# Substitutions in an antibody Fv against 7-cyano-7-deazaguanine reductase

The target was the NADPH-dependent 7-cyano-7-deazaguanine reductase of a Bacillota bacterium. Its site combined a helical surface rich in lysine and tyrosine with neighbouring strands bearing hydrophobic side chains.

Target sequence: MRFDVDGPEAVKPEIIETFPYWYAGSDAVITITTDEFVSVCPWSGLPDFATLTIEYIPGEQCIELKSLKYYLYTWRNVGMFYEHIINKLLQDLVDACAPRWMRITGDFSVRGGLHTKAQVEYGEKPHEKEFRS

Starting Fv: VH: QVQLVESGGGVVQPGRSLRLSCAASGFTFSSYAMHWVRQTPDRGLEWVAIIINKKGIAFYADSVKGRFTISRDNYKNTLYLQMNSLRAEDTAVYFCARELDDEEMTIVLAYWGQGTLVTVSS VL: DIQMTQSPSTLSASVGDRVTITCRASQSIGSELAWYQQKPGKAPKLLIYKASTLQTGVPSRFSGSGSGTEFTLTISGLQPDDFVTYYCLQVLRPRTFGQGTKVEIK

This is the structural model for those sequences.
């Protein structure tokens, strides 16, 4: 608007690459964490910093990490509220790799004395078998 | 060893176009983000553009948006900068640069060419 | 745009001196800052990235510190080859260099 801030169209999900997962059917959880996520507050034009935690159980494809780095970098001038950011991140990653389950947690910087932590989830995580004596 | 060699600089009139090239060797070119940076004695260093991968996903400094286009040819290991509607203030030495390849996912300019001079004057 | 202001613009010192160069960002950039050295007629050389991480092959007399909006480059025990120009670069959004600090022989 009055700031030189991009809308969500500046995010480029087509950067994301995948590679075949040799162990489809495994319940192994892959966890990717970064404290380098940045976007822009749509009202102030100031940077919003976050730690992202991406957890997923792959289907047929795993996320290639260098492409994920560049995908996240396309967010750095995008003005969106935290609640919308976390949902778009999930949509883009699920579309890219078709996981059996995925959860993304965003731990966003303090704004106005408030600390926001948002979590979104796709699919159902396999439960550990309960074993009772 | 990483090598970057710029070419295509020269003297051009305002309003004209020029294309710069950067020949790369000593690394897997298609795997790295590439940059253009320019320098003048009075304004110092100014970042110009980045191209992230072979799909042409690029970002530009406001001063060159709409006039300059960064591109790459991964078969020729060559980075390009197409400069249209040139202005006197575009006069500079133009460097190409490659990102760092450390374990951190930091995009910084680690390896630089020696530059090519572009002079825009009537 | 995030503006980067270096101080001083010019610094006079002698071989063996300890000097500091300051770079101030117009808004917080976390630790997204790099320092470069440039000799006349040459391309810039990366010294430090992420505010304090020393690039491989750079002498340990160079160090960086700071976060947020205030950053320093310290050179402990200046050598003859260190009397050149230094730039900071923010890499948060998108990329902005400081105007440079020239270190000259007193």
């Amino acid at each position: 608007m009055r700031f030189d801030v991009d809308g969500p169209e500046a995010v480029k999900p087509e950067i994301i690459e995948t590679f075949p997962y040799w162990y489809a059917g495994s319940d192994a959880v892959i966890t990717i964490t970064t404290d380098e996520f940045v976007s822009v507050c749509p009202w102030s034009g100031l940077p919003d910093f976050a730690t992202l935690t991406i957890e997923y159980i792959p289907g047929e494809q795993c996320i290639e990490l260098k492409s994920l780095k560049y995908y996240l970098y396309t967010w750095r001038n995008v003005g969106m509220f935290y609640e919308h950011i976390i949902n778009k991140l999930l949509q883009d990653l699920v579309d890219a790799c078709a996981p059996r389950w995925m959860r993304i947690t965003g731990d966003f910087s303090v704004r106005g004395g408030l600390h926001t932590k948002a979590q979104v989830e796709y699919g159902e995580k396999p439960h550990e078998k309960e074993f009772r004596s | 060893q990483v090598q970057l060699v710029e070419s295509g600089g020269g003297v051009v009139q305002p309003g004209r176009s020029l294309r710069l090239s950067c020949a790369a060797s000593g690394f897997t070119f298609s795997s790295y983000a590439m940059h253009w940076v320019r320098q003048t004695p009075d304004r110092g260093l100014e970042w110009v553009a980045i191209i992230i991968n072979k799909k042409g996903i690029a970002f530009y400094a406001d001063s060159v948006k709409g006039r300059f286009t960064i591109s790459r040819d991964n078969y020729k290991n060559t980075l390009y900068l197409q400069m249209n509607s040139l202005r006197a203030e575009d006069t500079a030495v133009y460097f190409c640069a490659r990102e760092l390849d450390d374990e951190e996912m930091t995009i910084v300019l680690a390896y630089w060419g020696q530059g090519t001079l572009v002079t825009v004057s009537s | 745009d995030i503006q980067m202001t270096q101080s001083p613009s010019t610094l006079s010192a002698s071989v063996g001196d300890r000097v500091t160069i300051t770079c101030r960002a117009s808004q917080s950039i976390g630790s997204e800052l790099a320092w470069y050295q440039q000799k006349p007629g040459k391309a810039p050389k990366l010294l430090i990235y992420k505010a304090s991480t020393l690039q491989t092959g750079v002498p340990s007399r160079f160090s960086g510190s700071g976060s947020g909006t205030e950053f320093t480059l310290t050179i402990s025990g200046l050598q003859p080859d260190d009397f050149v120009t230094y730039y900071c670069l923010q890499v948060l959004r998108p990329r902005t260099f400081g105007q440079g600090t020239k270190v000259e022989i007193k």

Every structure and binding effect described here was computed rather than measured. Binder residues carry H: for the heavy chain or L: for the light, and target residues have no prefix. Numbering is sequential along each chain and follows no antibody scheme.

In the starting model, the heavy chain met the helix bearing K66, K69, Y70 and Y73, while CDR-L3 reached V38, V40, P47 and F49. Each mutant was built on and compared with the template, meaning the best design up to that point.

## H:I52P/L:R93N

H:I52P/L:R93N made predicted binding far weaker. In the template, H:I52 of CDR-H2 rested against Y70, while L:R93 of CDR-L3 lay against V40 and N77 and hydrogen-bonded to the G45 backbone. The mutant could not be placed reliably on the target. Proline may have distorted its loop, or asparagine may have lacked arginine's reach.

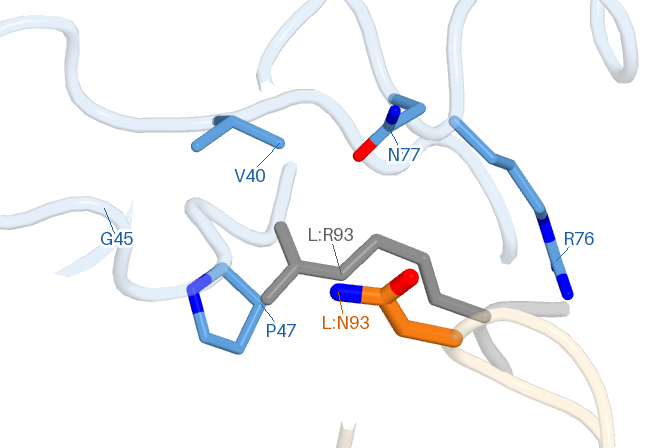
L:R93N laid onto the template's pose, with the old side chain gray, the new one orange, and target residues including V40, G45 and N77 blue. Here and below, any dashes link polar atoms that lie close in one sampled model; the discussion ignores those that don't recur across predictions.

## H:I52Q/H:M105R

The H:I52Q/H:M105R form was predicted to grip the target far less tightly. H:I52 had contacted Y70, and H:M105 of CDR-H3 had leaned on K69. No trustworthy pose emerged, but glutamine plausibly made a poorer partner for the aromatic ring, and arginine brought positive charge near a lysine.

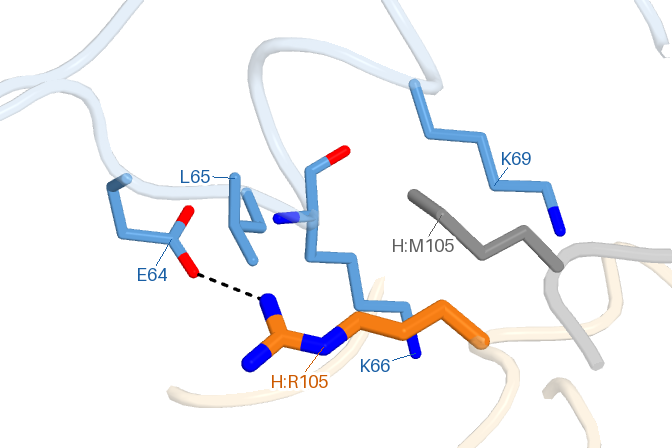
H:M105R with target residues E64, L65, K66 and K69.

## H:E99Q/H:I107K

With H:E99Q/H:I107K, the modelled Fv bound much more loosely. In CDR-H3, H:E99 had formed salt bridges with K66 and K69 and a hydrogen bond to Y70, while H:I107 nestled against K69, Y70 and Y73. The new arrangement was uncertain. Removing an acid and adding a lysine probably clashed with this already positive surface.

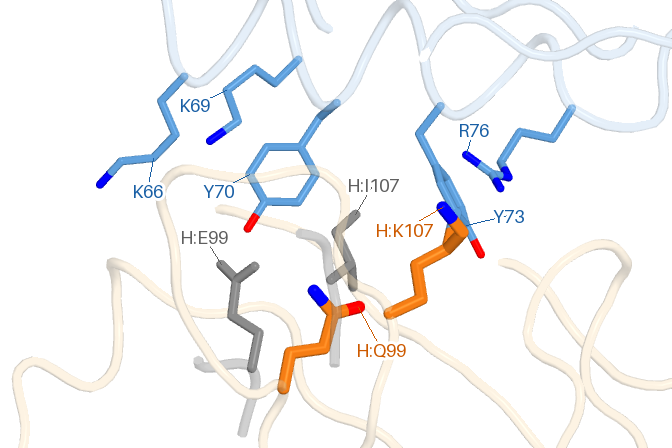
H:E99Q and H:I107K with K66, K69, Y70 and Y73.

## H:I52Q/L:E32D

This mutant's computed affinity decreased sharply. Besides again replacing the isoleucine on Y70, it shortened L:E32 of CDR-L1, which had formed a salt bridge with R76 while sitting near the like-charged E36. Aspartate might have reached R76 less easily, although no dependable pose was available to check. Both mutants containing H:I52Q fared badly, casting suspicion on that substitution without isolating it.

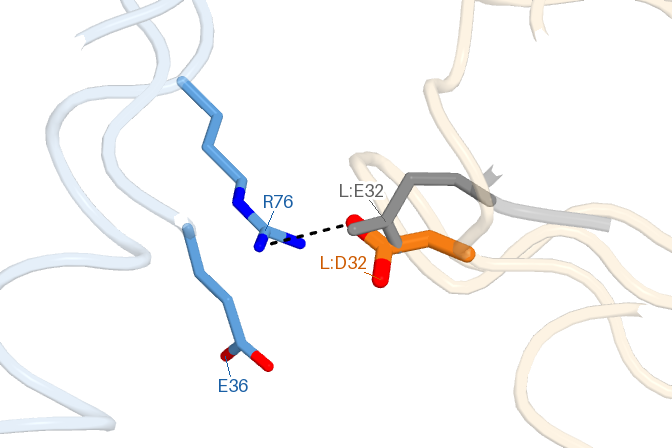
L:E32D with target residues E36 and R76.

## H:T106N/L:L92G

When the binder took on H:T106N/L:L92G, its predicted engagement was impaired. H:T106 of CDR-H3 had only grazed E36 and K69, whereas L:L92 of CDR-L3 had covered V38, P47 and F49. The mutant's placement was unresolved. Glycine has no side chain to cover that hydrophobic patch, which offered a likely but unproven explanation.

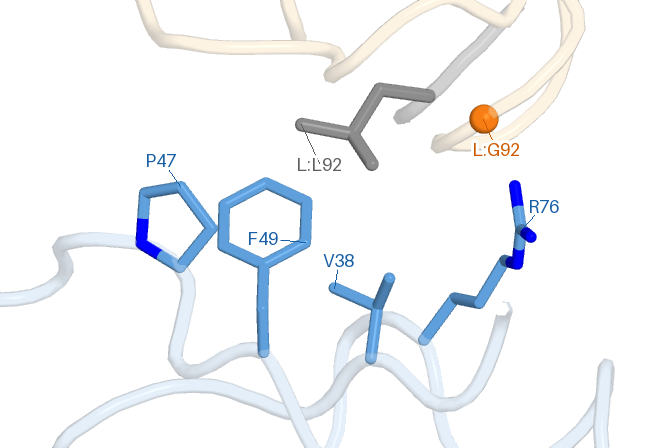
L:L92G with V38, P47, F49 and R76.

## H:Y32M/L:R93P

Swapped into the template, H:Y32M/L:R93P hardly altered predicted binding. H:Y32 of CDR-H1 had brushed K66 and Y70, and methionine found no lasting contact. L:P93 gave up the arginine's contacts and settled against Y73 as the pose shifted.

The salt bridge from L:E32 to R76 and the hydrogen bond from H:S31 to K66 disappeared. New contacts may have compensated, including H:I50 on Y70, H:F59 on K12 and a hydrogen bond from H:K55 to the I16 backbone. The mutant was not carried forward.

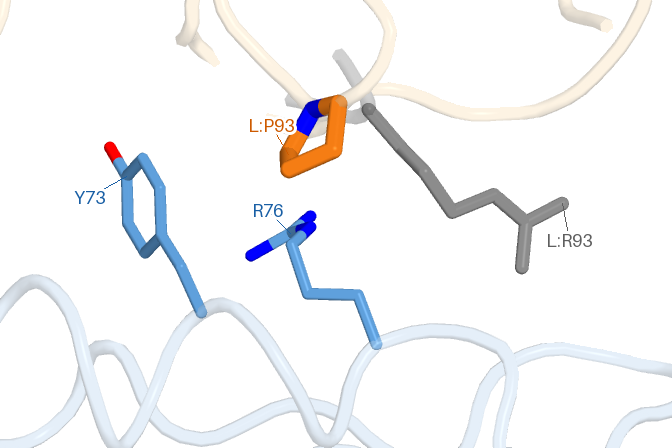
L:R93P with Y73 and R76, the old binder laid onto the new pose.

## H:S31E/H:Y32N

H:S31E/H:Y32N made little difference to computed binding. In CDR-H1, the backbone of H:S31 had hydrogen-bonded to K66, but both new residues merely skimmed that lysine, and the added acid formed no salt bridge. H:N53 gained a hydrogen bond to E17, and H:F59 met K12 and I15. These gains perhaps offset the contacts lost from L:V91 to R76 and from L:L92 to F49. The template stayed unchanged.

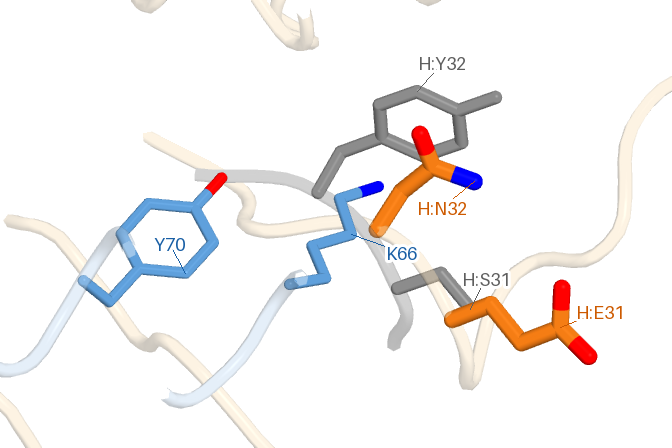
H:S31E and H:Y32N with K66 and Y70.

## H:I57Q/L:V91M

The H:I57Q/L:V91M form was expected to hold the target much less tightly. H:I57 of CDR-H2 had lain against K12 and I15, and L:V91 of CDR-L3 had hydrogen-bonded to R76 through its backbone. Modelling gave no convincing complex. Glutamine may have weakened the nonpolar contact, or the longer methionine may have displaced its loop.

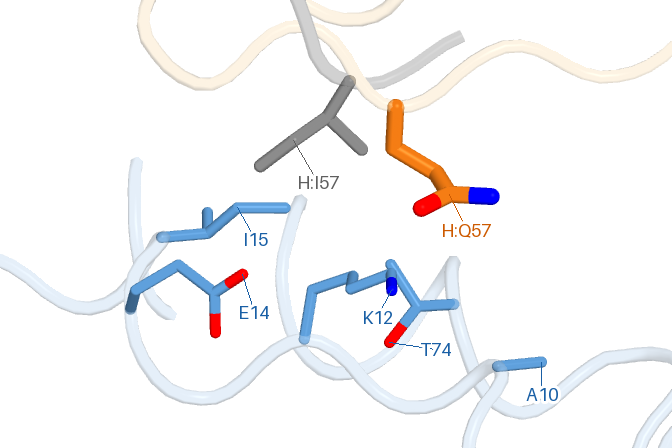
H:I57Q with A10, K12, E14, I15 and T74.

## H:T106A/L:G30R

With H:T106A/L:G30R, the Fv was predicted to bind more tightly. L:G30 of CDR-L1 had scarcely reached F49, whereas arginine packed against it. Arginine's long chain and flat, charged tip can both suit an aromatic ring. H:A106 remained peripheral, lightly touching E36 and R76, and H:I52 gained contact with Y73.

Covering F49 was a plausible source of the gain, though neither substitution was tested alone. This mutant became the template.

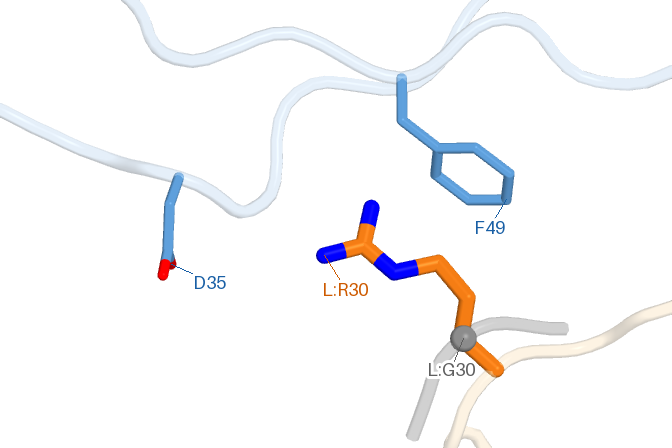
L:G30R with target residues D35 and F49.

## H:I107L/L:R95Y

The H:I107L/L:R95Y mutant's predicted affinity decreased. Leucine kept the isoleucine's contacts with Y70 and Y73 and added K69. In CDR-L3, however, L:R95 had both packed against Y73 and hydrogen-bonded to it, and tyrosine made only glancing contact. The pose shifted, and H:A33 lost its backbone hydrogen bond to Y70. The weakened hold on these target tyrosines may have explained the decline.

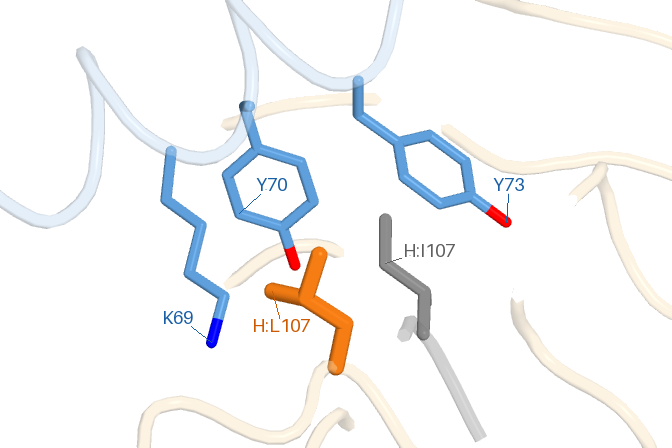
H:I107L with K69, Y70 and Y73.

## H:Y32S/H:I107F

When the binder took on H:Y32S/H:I107F, its modelled engagement was roughly preserved. Serine lost the tyrosine's faint contacts, while phenylalanine lay against K69 as well as Y70 and Y73. H:M105 gained contacts with K66, K69 and Y70, but the hydrogen bond from H:A33 to Y70 and a salt bridge from H:K54 to E17 were lost. A larger hydrophobic side chain thus seemed tolerable at H:107. The template was retained.

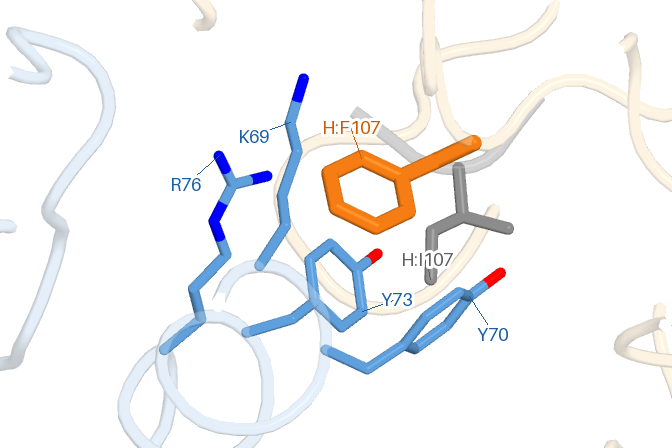
H:I107F with K69, Y70, Y73 and R76.

## H:I107V/L:R30F

Introduced into the template, H:I107V/L:R30F severely impaired predicted binding. The smaller valine kept Y70 but lost Y73. L:F30 retained F49 and also met E36 and V38, yet the pose shifted and the backbone hydrogen bonds from H:S31 to K66 and H:A33 to Y70 vanished. Broader contact around the strands apparently could not repay the losses on the helix.

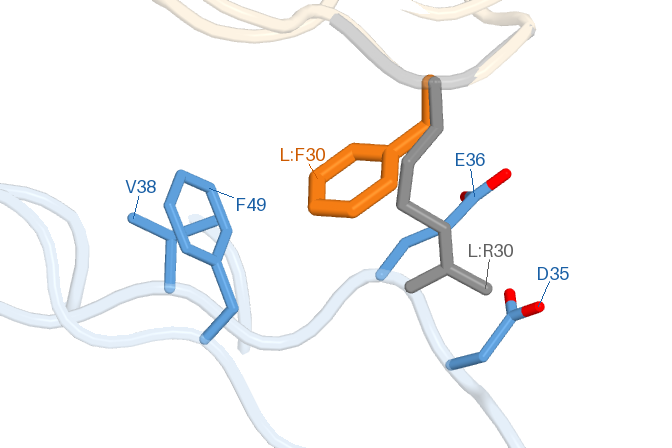
L:R30F with E36, V38 and F49, the old binder laid onto the new pose.

## H:Y32W/L:R93G

H:Y32W/L:R93G made computed binding much weaker. L:R93 had contacted V40 and R76 and hydrogen-bonded to G45 and N77, while H:Y32 had only brushed the helix. No reliable pose was found. Since proline had earlier been tolerated at L:93, losing arginine seemed an incomplete explanation. Glycine may have loosened the loop, or tryptophan may have crowded CDR-H1.

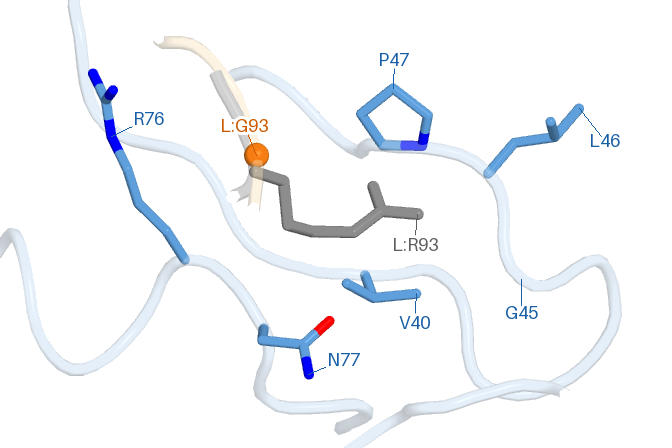
L:R93G laid onto the template's pose, with V40, G45, R76 and N77.

## H:E104G/H:I107L

The H:E104G/H:I107L form was predicted to grip more tightly. H:E104 of CDR-H3 had made a backbone hydrogen bond to K69 but placed its negative charge near E36. Glycine removed that charge and only grazed both residues. Leucine preserved the packing against Y70 and Y73, and L:L92 gained a backbone hydrogen bond to R76.

H:I107L had also appeared in a weaker mutant of the same template, so its partner mattered, and relief of charge repulsion was a reasonable inference. Both substitutions entered the template.

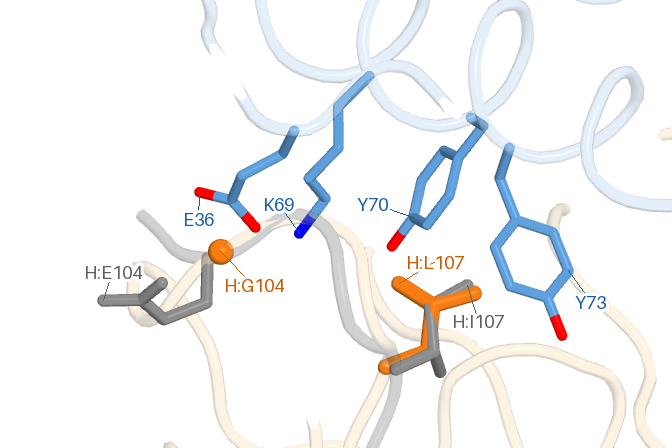
H:E104G and H:I107L with E36, K69, Y70 and Y73.

## H:N53G/L:Q27V

With H:N53G/L:Q27V, the modelled Fv bound more tightly. L:Q27 of CDR-L1 had rested on L46, and valine reached both L46 and P47, a nonpolar surface suited to its branched side chain. In CDR-H2, glycine touched I15 and Y70 as lightly as asparagine had, and H:I52 lost contact with Y73. The valine's packing may have helped, while the contacts revealed no benefit from glycine. Both substitutions were kept.

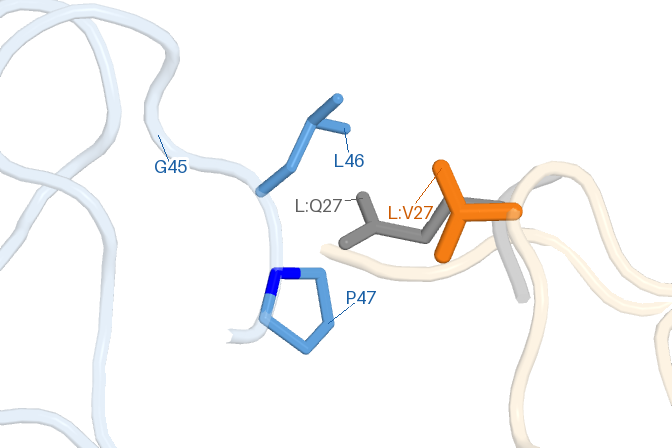
L:Q27V with G45, L46 and P47.

## H:N53G/H:E104G/H:T106A/H:I107L/L:Q27V/L:G30R

The best design overall combined these substitutions. It was predicted to bind far better than the starting Fv, with a confidently modelled interface.

Final Fv: VH: QVQLVESGGGVVQPGRSLRLSCAASGFTFSSYAMHWVRQTPDRGLEWVAIIIGKKGIAFYADSVKGRFTISRDNYKNTLYLQMNSLRAEDTAVYFCARELDDEGMALVLAYWGQGTLVTVSS VL: DIQMTQSPSTLSASVGDRVTITCRASVSIRSELAWYQQKPGKAPKLLIYKASTLQTGVPSRFSGSGSGTEFTLTISGLQPDDFVTYYCLQVLRPRTFGQGTKVEIK

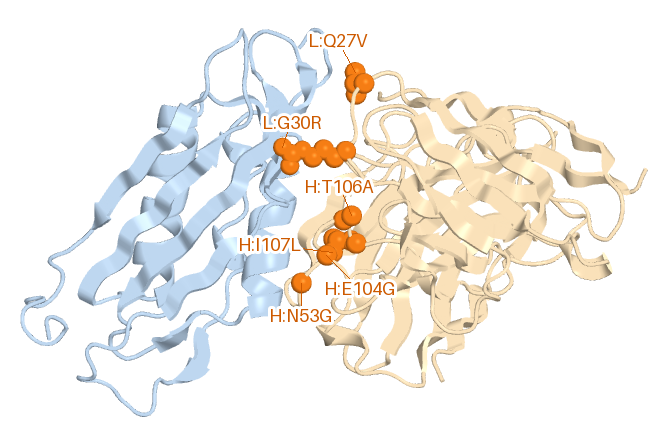
The whole final complex, with the target pale blue, the binder pale orange and side chains that differ from the start as orange spheres.

## What the predictions favored

On the helix, the predictions favored an acid at H:99 facing K66 and K69, with hydrophobic side chains around the tyrosines. Isoleucine, leucine and phenylalanine were all accommodated at H:107, whereas mutants containing valine or lysine fared much worse. H:I52 and H:I57 supplied nonpolar contact around Y70 and I15, the CDR-H1 backbone hydrogen-bonded to K66 and Y70, and L:R95 to Y73.

On the strands, the favored design covered the hydrophobic surface with leucine at L:92, valine at L:27 and arginine at L:30. Salt bridges from L:E32 to R76 and L:K50 to E36 persisted, and small residues suited the peripheral positions H:53, H:104 and H:106.

Because substitutions came in pairs, these individual preferences remained inferences. Taken together, the predictions argued against added positive charge near K66 and K69, an acid at H:104 beside E36, polar replacements for the CDR-H2 isoleucines, and glycine at L:92 or L:93.